# Side-chain preferences at a minibinder interface with MSS4

The starting design was a 63-residue minibinder that lay with its second strand paired against a strand of the target, the guanine nucleotide exchange factor MSS4 from Protostomia. All structures and binding outcomes described here were predicted by computation, and none was measured.

Target sequence: MAECDTKNDPSEQNDFSEDGKNRTKIFCERCSSLVLLPKSAMYCKSEFFMPHMKKKKEGLDSNGEKLSDFWKVGDMFTFENVGFCNTVDNIKYLVCADCEVGPIGWHDISDKTAYYIALDRVVHKD

Starting binder sequence: QPIYIPEGHEALLLKKDIAKKIFKRFRGKNLALVYEENGYYDLIFNEKTAKEIKELAKELINQ

The two are predicted to dock like this:
């Protein structure tokens, strides 16, 4: 279960948040394409297993890491640049649409209002 | 297991290279890509943009 909207707990805040939303633009680490505009996503603290990043055509890595910090978006069209792929147990992983490297995020297809981008897999820049 | 497509939006199944060209041309116009198999992508877009997208798709397919 993801716990979102942590703006009222200073120990849960990060340097990239303002009022629980992303303060900065968010970019792909590999090709610098814009993924999200400022103030378009809510910070969530949740634990989720994320396969290691690879080109989409290479398939999902069976190895990965648990990540705990995510930007939650309520609408797939809020993204400037993502593709949805690689369904595993109702999870579609998100990749950068330009370079097709990921996963940078995840979406559970049973929850139509939640799309997640991992803070540790993207670049925050003004 | 299909992704939900919101009301007022359409999907168009296109070969990978065509879908990506259209996606880049209409960046900022609320498009999404869903990767399918065998070199095809679903391009998802608002119905208000559909005429322009379909016209460009026809041009690119006929090249």
């Amino acid at each position: 279960m993801a716990e979102c909207d942590t703006k009222n707990d200073p120990s849960e805040q990060n340097d990239f948040s303002e009022d629980g939303k992303n303060r900065t633009k968010i970019f792909c680490e590999r090709c610098s394409s814009l993924v999200l505009l400022p103030k378009s996503a809510m910070y969530c603290k949740s634990e989720f297993f994320m396969p290691h990043m690879k080109k989409k055509k290479e398939g999902l890595d069976s190895n990965g890491e648990k990540l705990s910090d995510f930007w939650k978006v309520g609408d797939m069209f809020t993204f400037e640049n993502v593709g949805f792929c690689n369904t595993v147990d109702n999870i579609k992983y998100l990749v950068c649409a330009d370079c097709e490297v990921g996963p940078i995020g995840w979406h559970d297809i049973s929850d139509k209002t939640a799309y997640y981008i991992a803070l540790d897999r993207v670049v925050h820049k003004d | 297991q299909p992704i939900y497509i919101p009301e007022g939006h359409e999907a168009l199944l296109l070969k990978k290279d065509i879908a990506k060209k259209i996606f880049k041309r209409f960046r900022g116009k609320n498009l999404a890509l869903v990767y399918e198999e065998n070199g095809y992508y679903d391009l998802i877009f608002n119905e208000k943009t559909a005429k322009e997208i379909k016209e460009l798709a026809k041009e690119l397919i006929n090249q």

Binder Leu33 and Tyr35 formed backbone hydrogen bonds with target Phe84. On one side of this pairing, binder Ile3, Pro6, His9, Asn30, Ala32 and Ile44 gathered around target Met76 and Phe77. On the other, binder Lys20 and Arg27 formed salt bridges with target Glu100 and Asp98, respectively. Each variant was made from the working design, meaning the best design up to that point, and compared with it.

## The central strand and its flanks

The first variant combined His9 to Asp, Arg27 to Pro and Tyr41 to Arg. His9 had rested on target Phe77, Arg27 had paired with target Asp98, and Tyr41 had hydrogen-bonded to target Glu100. Set against the starting design, it was predicted to be a far weaker binder and was dropped. It could not be placed reliably on the target. Removing a salt bridge and putting a charge beside an aromatic ring may both have contributed.

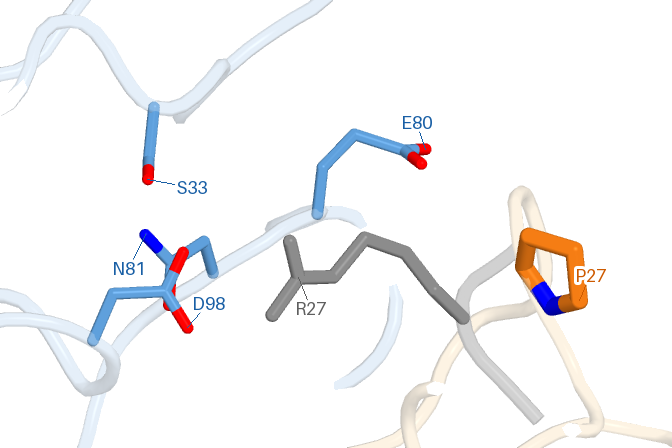
Arg27 to Pro, overlaid on the starting pose near target Ser33, Glu80, Asn81 and Asp98, with the old side chain gray, the new one orange and target residues blue. Here and below, any dashes link polar atoms that lie close in one sampled model; the discussion ignores those that don't recur across predictions.

Pro6, Leu31 and Leu33 were each changed to Gln. Pro6 had lain against target Phe77, Leu31 had grazed it, and Leu33 had paired with target Phe84. Predicted affinity declined, and the edits were discarded. The binder shifted, with Gln33 hydrogen-bonding to the backbone of target Met76 and Phe79, while Gln6 held no stable contact and binder Ile3 left target Met76, Phe84 and Lys92. The polar replacements may have suited this largely nonpolar surface poorly.

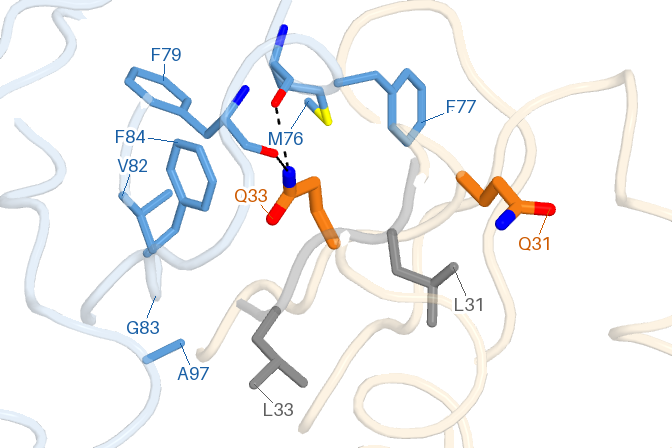
Leu33 to Gln and Leu31 to Gln, near target Met76, Phe77, Phe79 and Phe84.

Leu33 to Ile altered only a side chain, at a position whose backbone bonded to target Phe84. With this edit, binding was expected to be better, and the variant became the working design. The backbone pairing persisted, and binder Ile44 gained contact with target Met76. Isoleucine branches at its beta carbon and favors extended conformations, so it may have steadied the pairing strand.

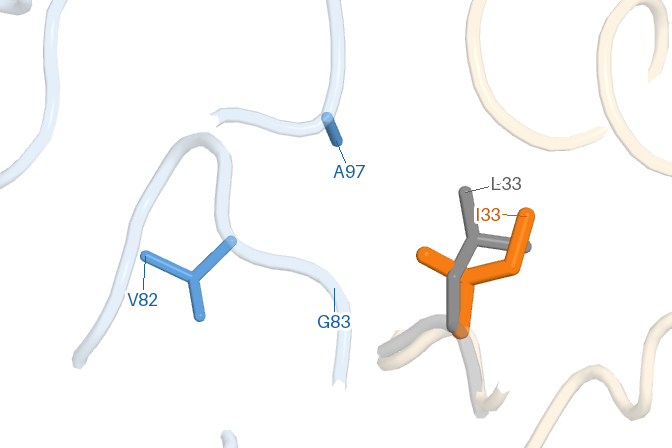
Leu33 to Ile, beside target Val82, Gly83 and Ala97.

## The N-terminal loop, the helix and the loop after it

Ile3 to Val, Asn30 to His and Ile33 to Leu came together. Ile3 had sat among target Met76, Phe84, Lys92 and His107, Asn30 against target Phe77, and Ile33 along target Phe84. The variant was predicted to bind far less strongly and was not kept. His30 retained its contact, but Val3 no longer reached target His107, and Leu33 lost the backbone bond. Undoing the earlier gain at position 33 probably explained some of the decline, and the shorter valine may have added to it.

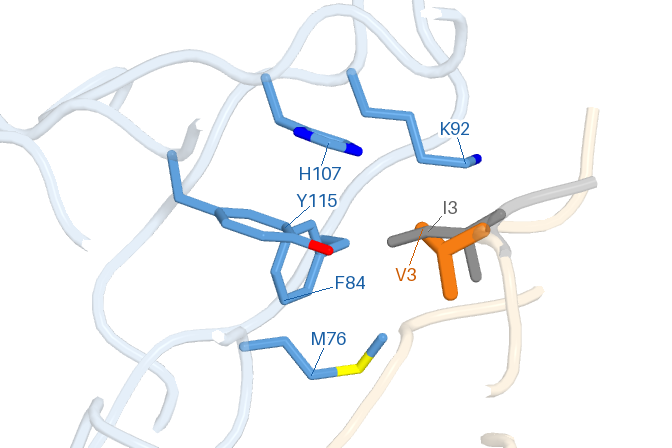
Ile3 to Val, among target Met76, Phe84, Lys92, His107 and Tyr115.

The next variant carried Ile3 to Ala, Phe23 to Trp and Leu31 to Ala. Ile3 had occupied the pocket around target Phe84, Phe23 on the helix had touched target Ala97, and Leu31 had brushed target Phe77. It was modelled as a far weaker binder than the working design and was set aside. Trp23 reached further, adding target Asn81 and Asp98, but Ala3 made no lasting contact. Emptying the pocket plausibly outweighed anything the larger ring offered, although the edits were not separated.

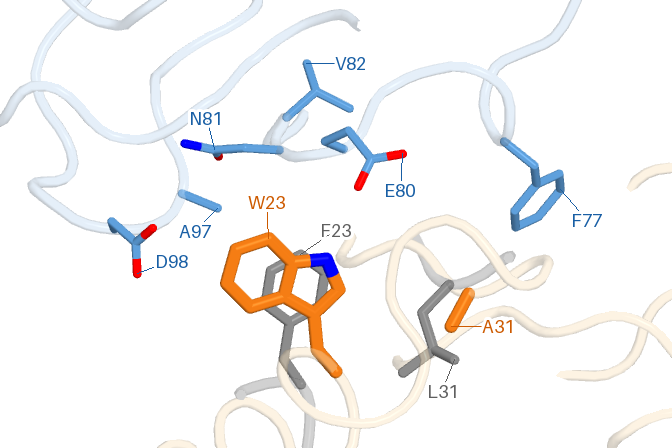
Phe23 to Trp and Leu31 to Ala, near target Phe77, Asn81, Ala97 and Asp98.

Phe23 to Ile, made alone, replaced the ring that lay on target Ala97. Computed affinity held steady, and Phe23 stayed. Ile23 had no consistent partner, and binder Val34, Tyr41 and Ile44 also lost contacts. The ring's contact with the target therefore seemed to contribute little.

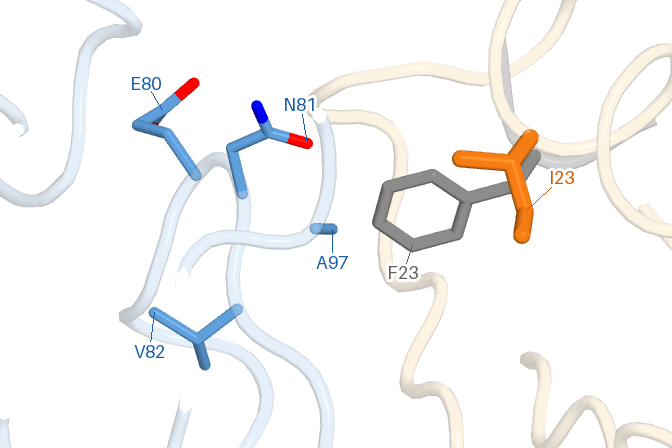
Phe23 to Ile, facing target Glu80, Asn81, Val82 and Ala97.

Ile3 to Leu was combined with Gly28 to Ser and Ile44 to His. Ile3 had filled its pocket, Gly28 had skimmed target Glu80, and Ile44 on the third strand had covered target Met76 and Phe77. With these edits, binding was expected to be poorer, and none was retained. Leu3 lost target His107, while Ser28 and His44 kept the neighbors of the residues they replaced. A polar imidazole on the hydrophobic patch was one possible cost, but this variant could not establish that.

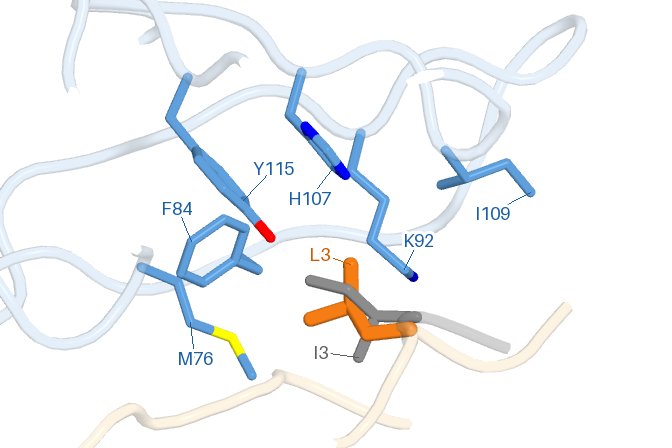
Ile3 to Leu, with target Met76, Phe84, Lys92, His107 and Ile109.

Gly28 to Asn added a side chain to the loop after the helix, where glycine had only lightly met target Glu80. The variant was predicted to bind about as strongly, so Gly28 remained. Asn28 was just as peripheral, which suggested that the amide found nothing useful to engage.

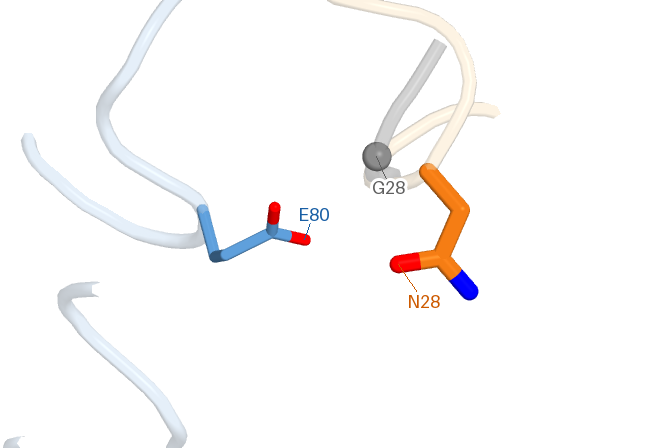
Gly28 to Asn, next to target Glu80.

## The end of the central strand and the pocket by target Phe84

Tyr35 to Met changed a second-strand residue that, in the working design, contacted target Lys56, Gly83, Phe84, Cys85 and Val95. The variant was predicted to be a stronger binder and became the working design. Met35 kept the backbone bond to target Phe84 and lay against target Lys56, Gly83, Val95, Ala97 and Glu100. Binder Lys20 also gained hydrogen bonds to the backbone of target Ala97 and Asp98. The flexible thioether may have fitted this surface better than a rigid ring, letting the neighboring lysine settle.

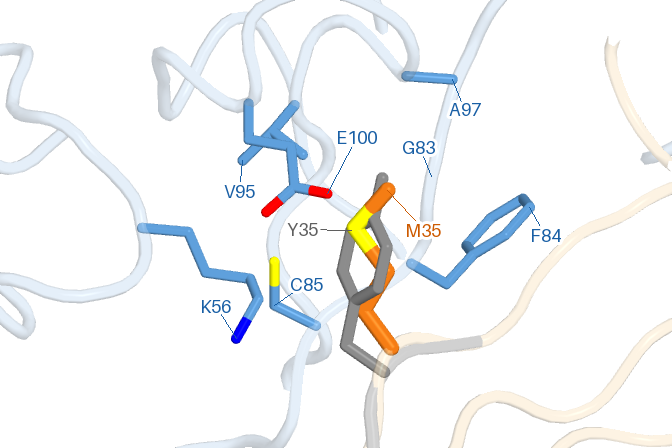
Tyr35 to Met, against target Lys56, Gly83, Val95, Ala97 and Glu100.

Pro6 to Ile, Met35 to Gly and Glu37 to Asp followed. Pro6 had touched target Phe77, Met35 had paired with target Phe84, and Glu37 had leaned on target Asn86. Predicted affinity declined sharply, and the variant was dropped. Gly35 lost the backbone bond, none of the new residues made more than a glancing contact, and the binder shifted, pulling its Ile3 from the pocket. Glycine offers no side chain and favors strands poorly, so it may have loosened the pairing, though the loss of Pro6 could also have mattered.

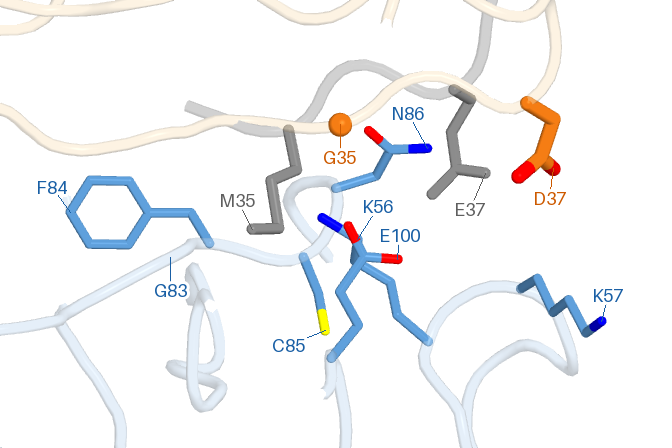
Met35 to Gly and Glu37 to Asp, near target Lys56, Lys57, Phe84 and Asn86.

Ile3 to Leu was then made alone, at the site lined by target Met76, Phe84, Lys92 and His107. Binding was expected to be comparable, and Ile3 was kept. Leu3 lost target His107 but held the rest of the pocket, so an aliphatic residue of equal size appeared sufficient. This pointed to His44 or Ser28 in the earlier Leu3 variant, although the working design had since changed.

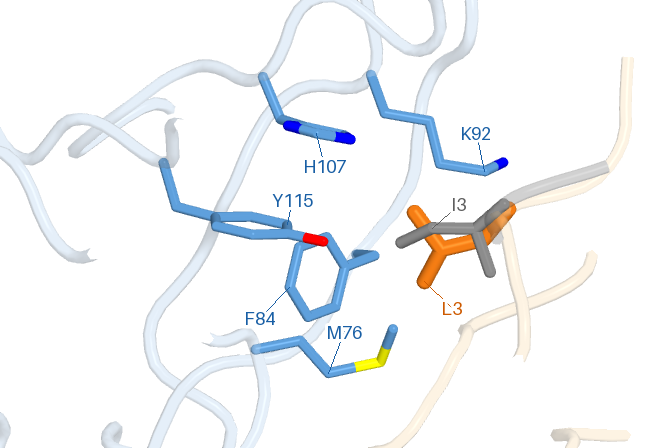
Ile3 to Leu, surrounded by target Met76, Phe84, Lys92, His107 and Tyr115.

Met35 to Ile put a branched side chain where methionine had extended to target Val95 and Ala97. The variant was predicted to bind less strongly and was discarded. Ile35 preserved the backbone bond and touched target Cys85, but reached neither of those two residues. Reach apparently mattered more here than a preference for strand conformations.

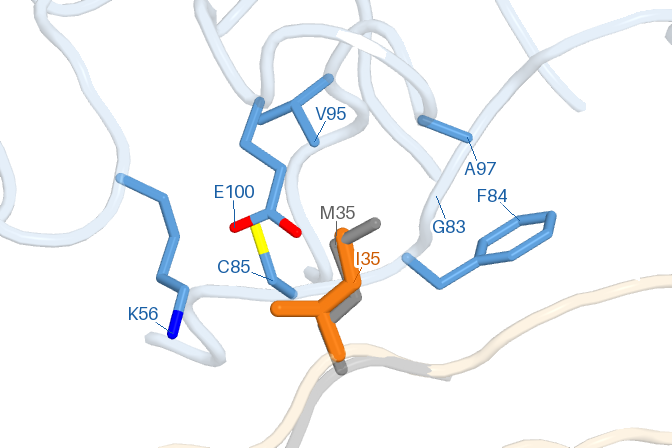
Met35 to Ile, with target Lys56, Cys85, Val95, Ala97 and Glu100.

Glu37 to Asp shortened the loop residue that rested on target Asn86. Modelled affinity held steady, and Glu37 remained. Asp37 gave up that contact and only grazed target Lys56. The contact thus seemed dispensable, and this edit was unlikely to have driven the large decline in the Gly35 variant.

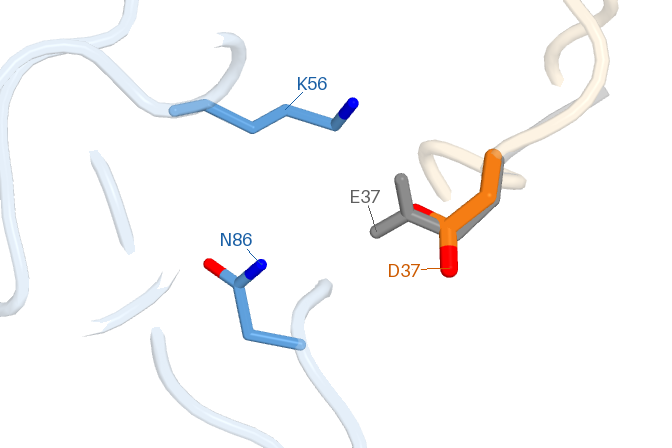
Glu37 to Asp, near target Lys56 and Asn86.

## Around target Phe77 and the binder's N-terminus

His9 to Tyr enlarged a first-strand ring that lay against target Phe77. With this edit, binding was expected to be comparable, and the working design was unchanged. Tyr9 met the same residue and gained no other partner, suggesting that either ring served.

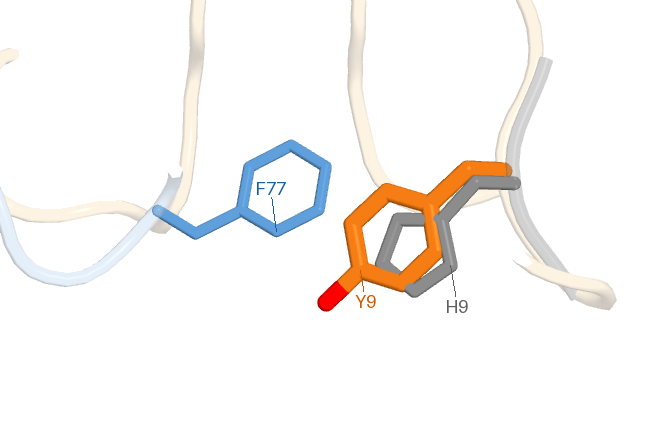
His9 to Tyr, beside target Phe77.

His9 to Tyr reappeared with Pro2 to Asp and Asn30 to Gly. Pro2 had made no stable contact, whereas His9 and Asn30 had both touched target Phe77. The variant was predicted to bind more strongly, and all three edits entered the working design. Asp2 formed a salt bridge with target Lys92, hydrogen-bonded to target Thr87 and lay against target Ile109. Tyr9 stayed on target Phe77, which Gly30 scarcely reached. Since Tyr9 alone had been neutral, the new polar contacts were the likeliest explanation, but an effect of glycine on the loop could not be excluded.

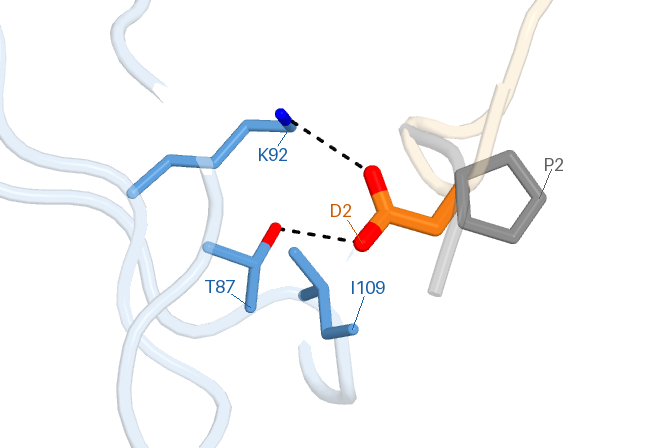
Pro2 to Asp, with target Thr87, Lys92 and Ile109.

Gly30 to Met placed a long side chain at a loop position that was in only slight contact with target Phe77. Set against the working design, the variant was predicted to be an equivalent binder, and Gly30 stayed. Met30 did settle against the target ring, so further coverage from this position apparently added little.

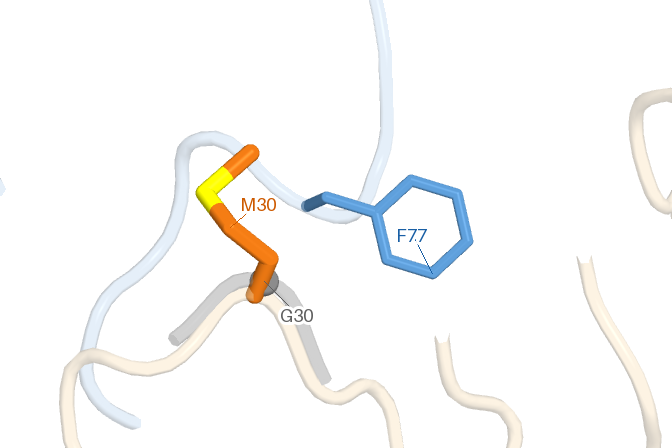
Gly30 to Met, next to target Phe77.

## The acidic patch and the adjoining strand

Arg27 to His, Ile33 to Ser and Met35 to Ile were made together. Arg27 had engaged target Asp98 and the backbone of target Glu80, while Ile33 and Met35 had paired with target Phe84. Predicted affinity fell steeply, and the edits were dropped. The strand pairing survived, and Ser33 added a hydrogen bond to the backbone of target Val82. However, His27 bonded to target Glu80 without replacing the salt bridge, Ile35 missed target Val95 and Ala97, and binder Lys20 lost its salt bridge to target Glu100. Ile35 had been unfavorable alone, and the lost charge pairs and a less strand-favoring serine probably compounded that.

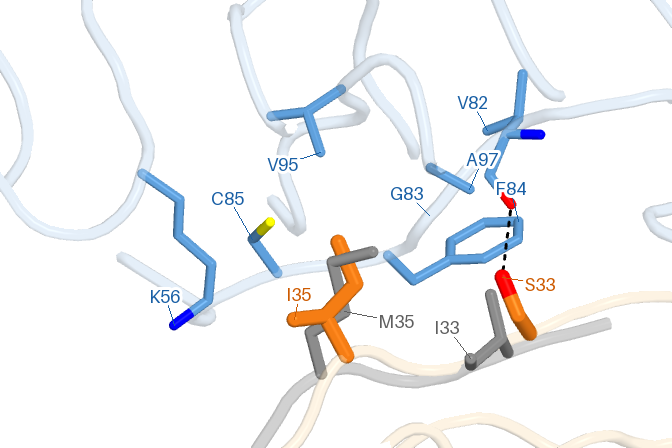
Met35 to Ile and Ile33 to Ser, near target Val82, Phe84, Val95 and Ala97.

Lys16 to His replaced a helix residue that formed a salt bridge with target Glu100. Binding was expected to be comparable, and Lys16 was retained. His16 had no persistent contact with the target. The salt bridge may have been redundant, since binder Lys20 and Tyr41 also engaged that glutamate.

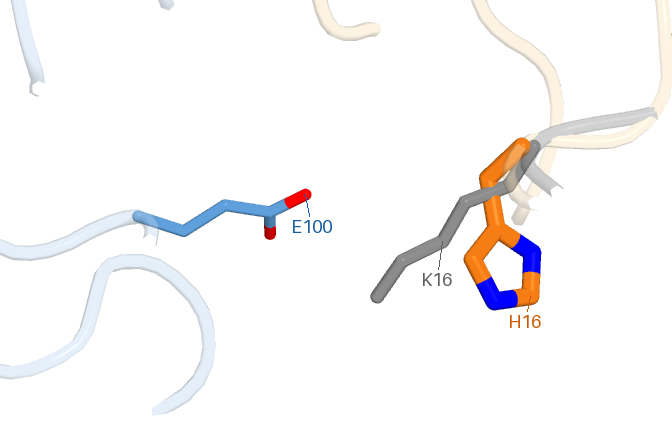
Lys16 to His, near target Glu100.

## The interface as a whole

The best design carried Pro2 to Asp, His9 to Tyr, Asn30 to Gly, Leu33 to Ile and Tyr35 to Met. It was predicted to bind far better than the starting design, and its interface was modelled with confidence.

Final binder sequence: QDIYIPEGYEALLLKKDIAKKIFKRFRGKGLAIVMEENGYYDLIFNEKTAKEIKELAKELINQ

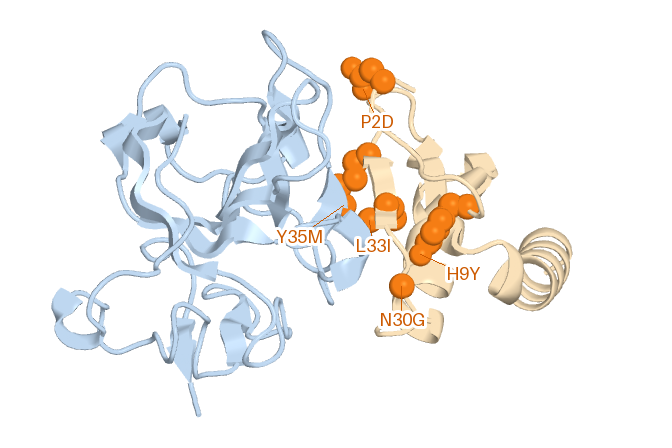
The final complex, with the target pale blue, the binder pale orange and the side chains that differ from the start as orange spheres.

The predictions favored a binder strand paired with target Phe84, with beta-branched Ile at position 33 and long, flexible Met at position 35 reaching target Val95 and Ala97. They also favored Ile or Leu at binder position 3, in the pocket formed by target Met76, Phe84 and Lys92. Support for other binder residues came only from combined edits: Asp2 beside target Lys92, Arg27 opposite target Asp98, and nonpolar Pro6 and Ile44 on target Phe77. Binder Lys20 engaged the acidic patch but was never edited.

The predictions disfavored Ile at binder position 35, as well as combinations that put Gly there, shrank residue 3, replaced Pro6 or Arg27, or made residue 33 or 44 polar. Single edits at binder positions 9, 16, 23, 28, 30 and 37 changed predicted binding little, even when a contact appeared or vanished. Overall, the predictions favored a well-fitted strand and a filled pocket over extra contacts at the rim.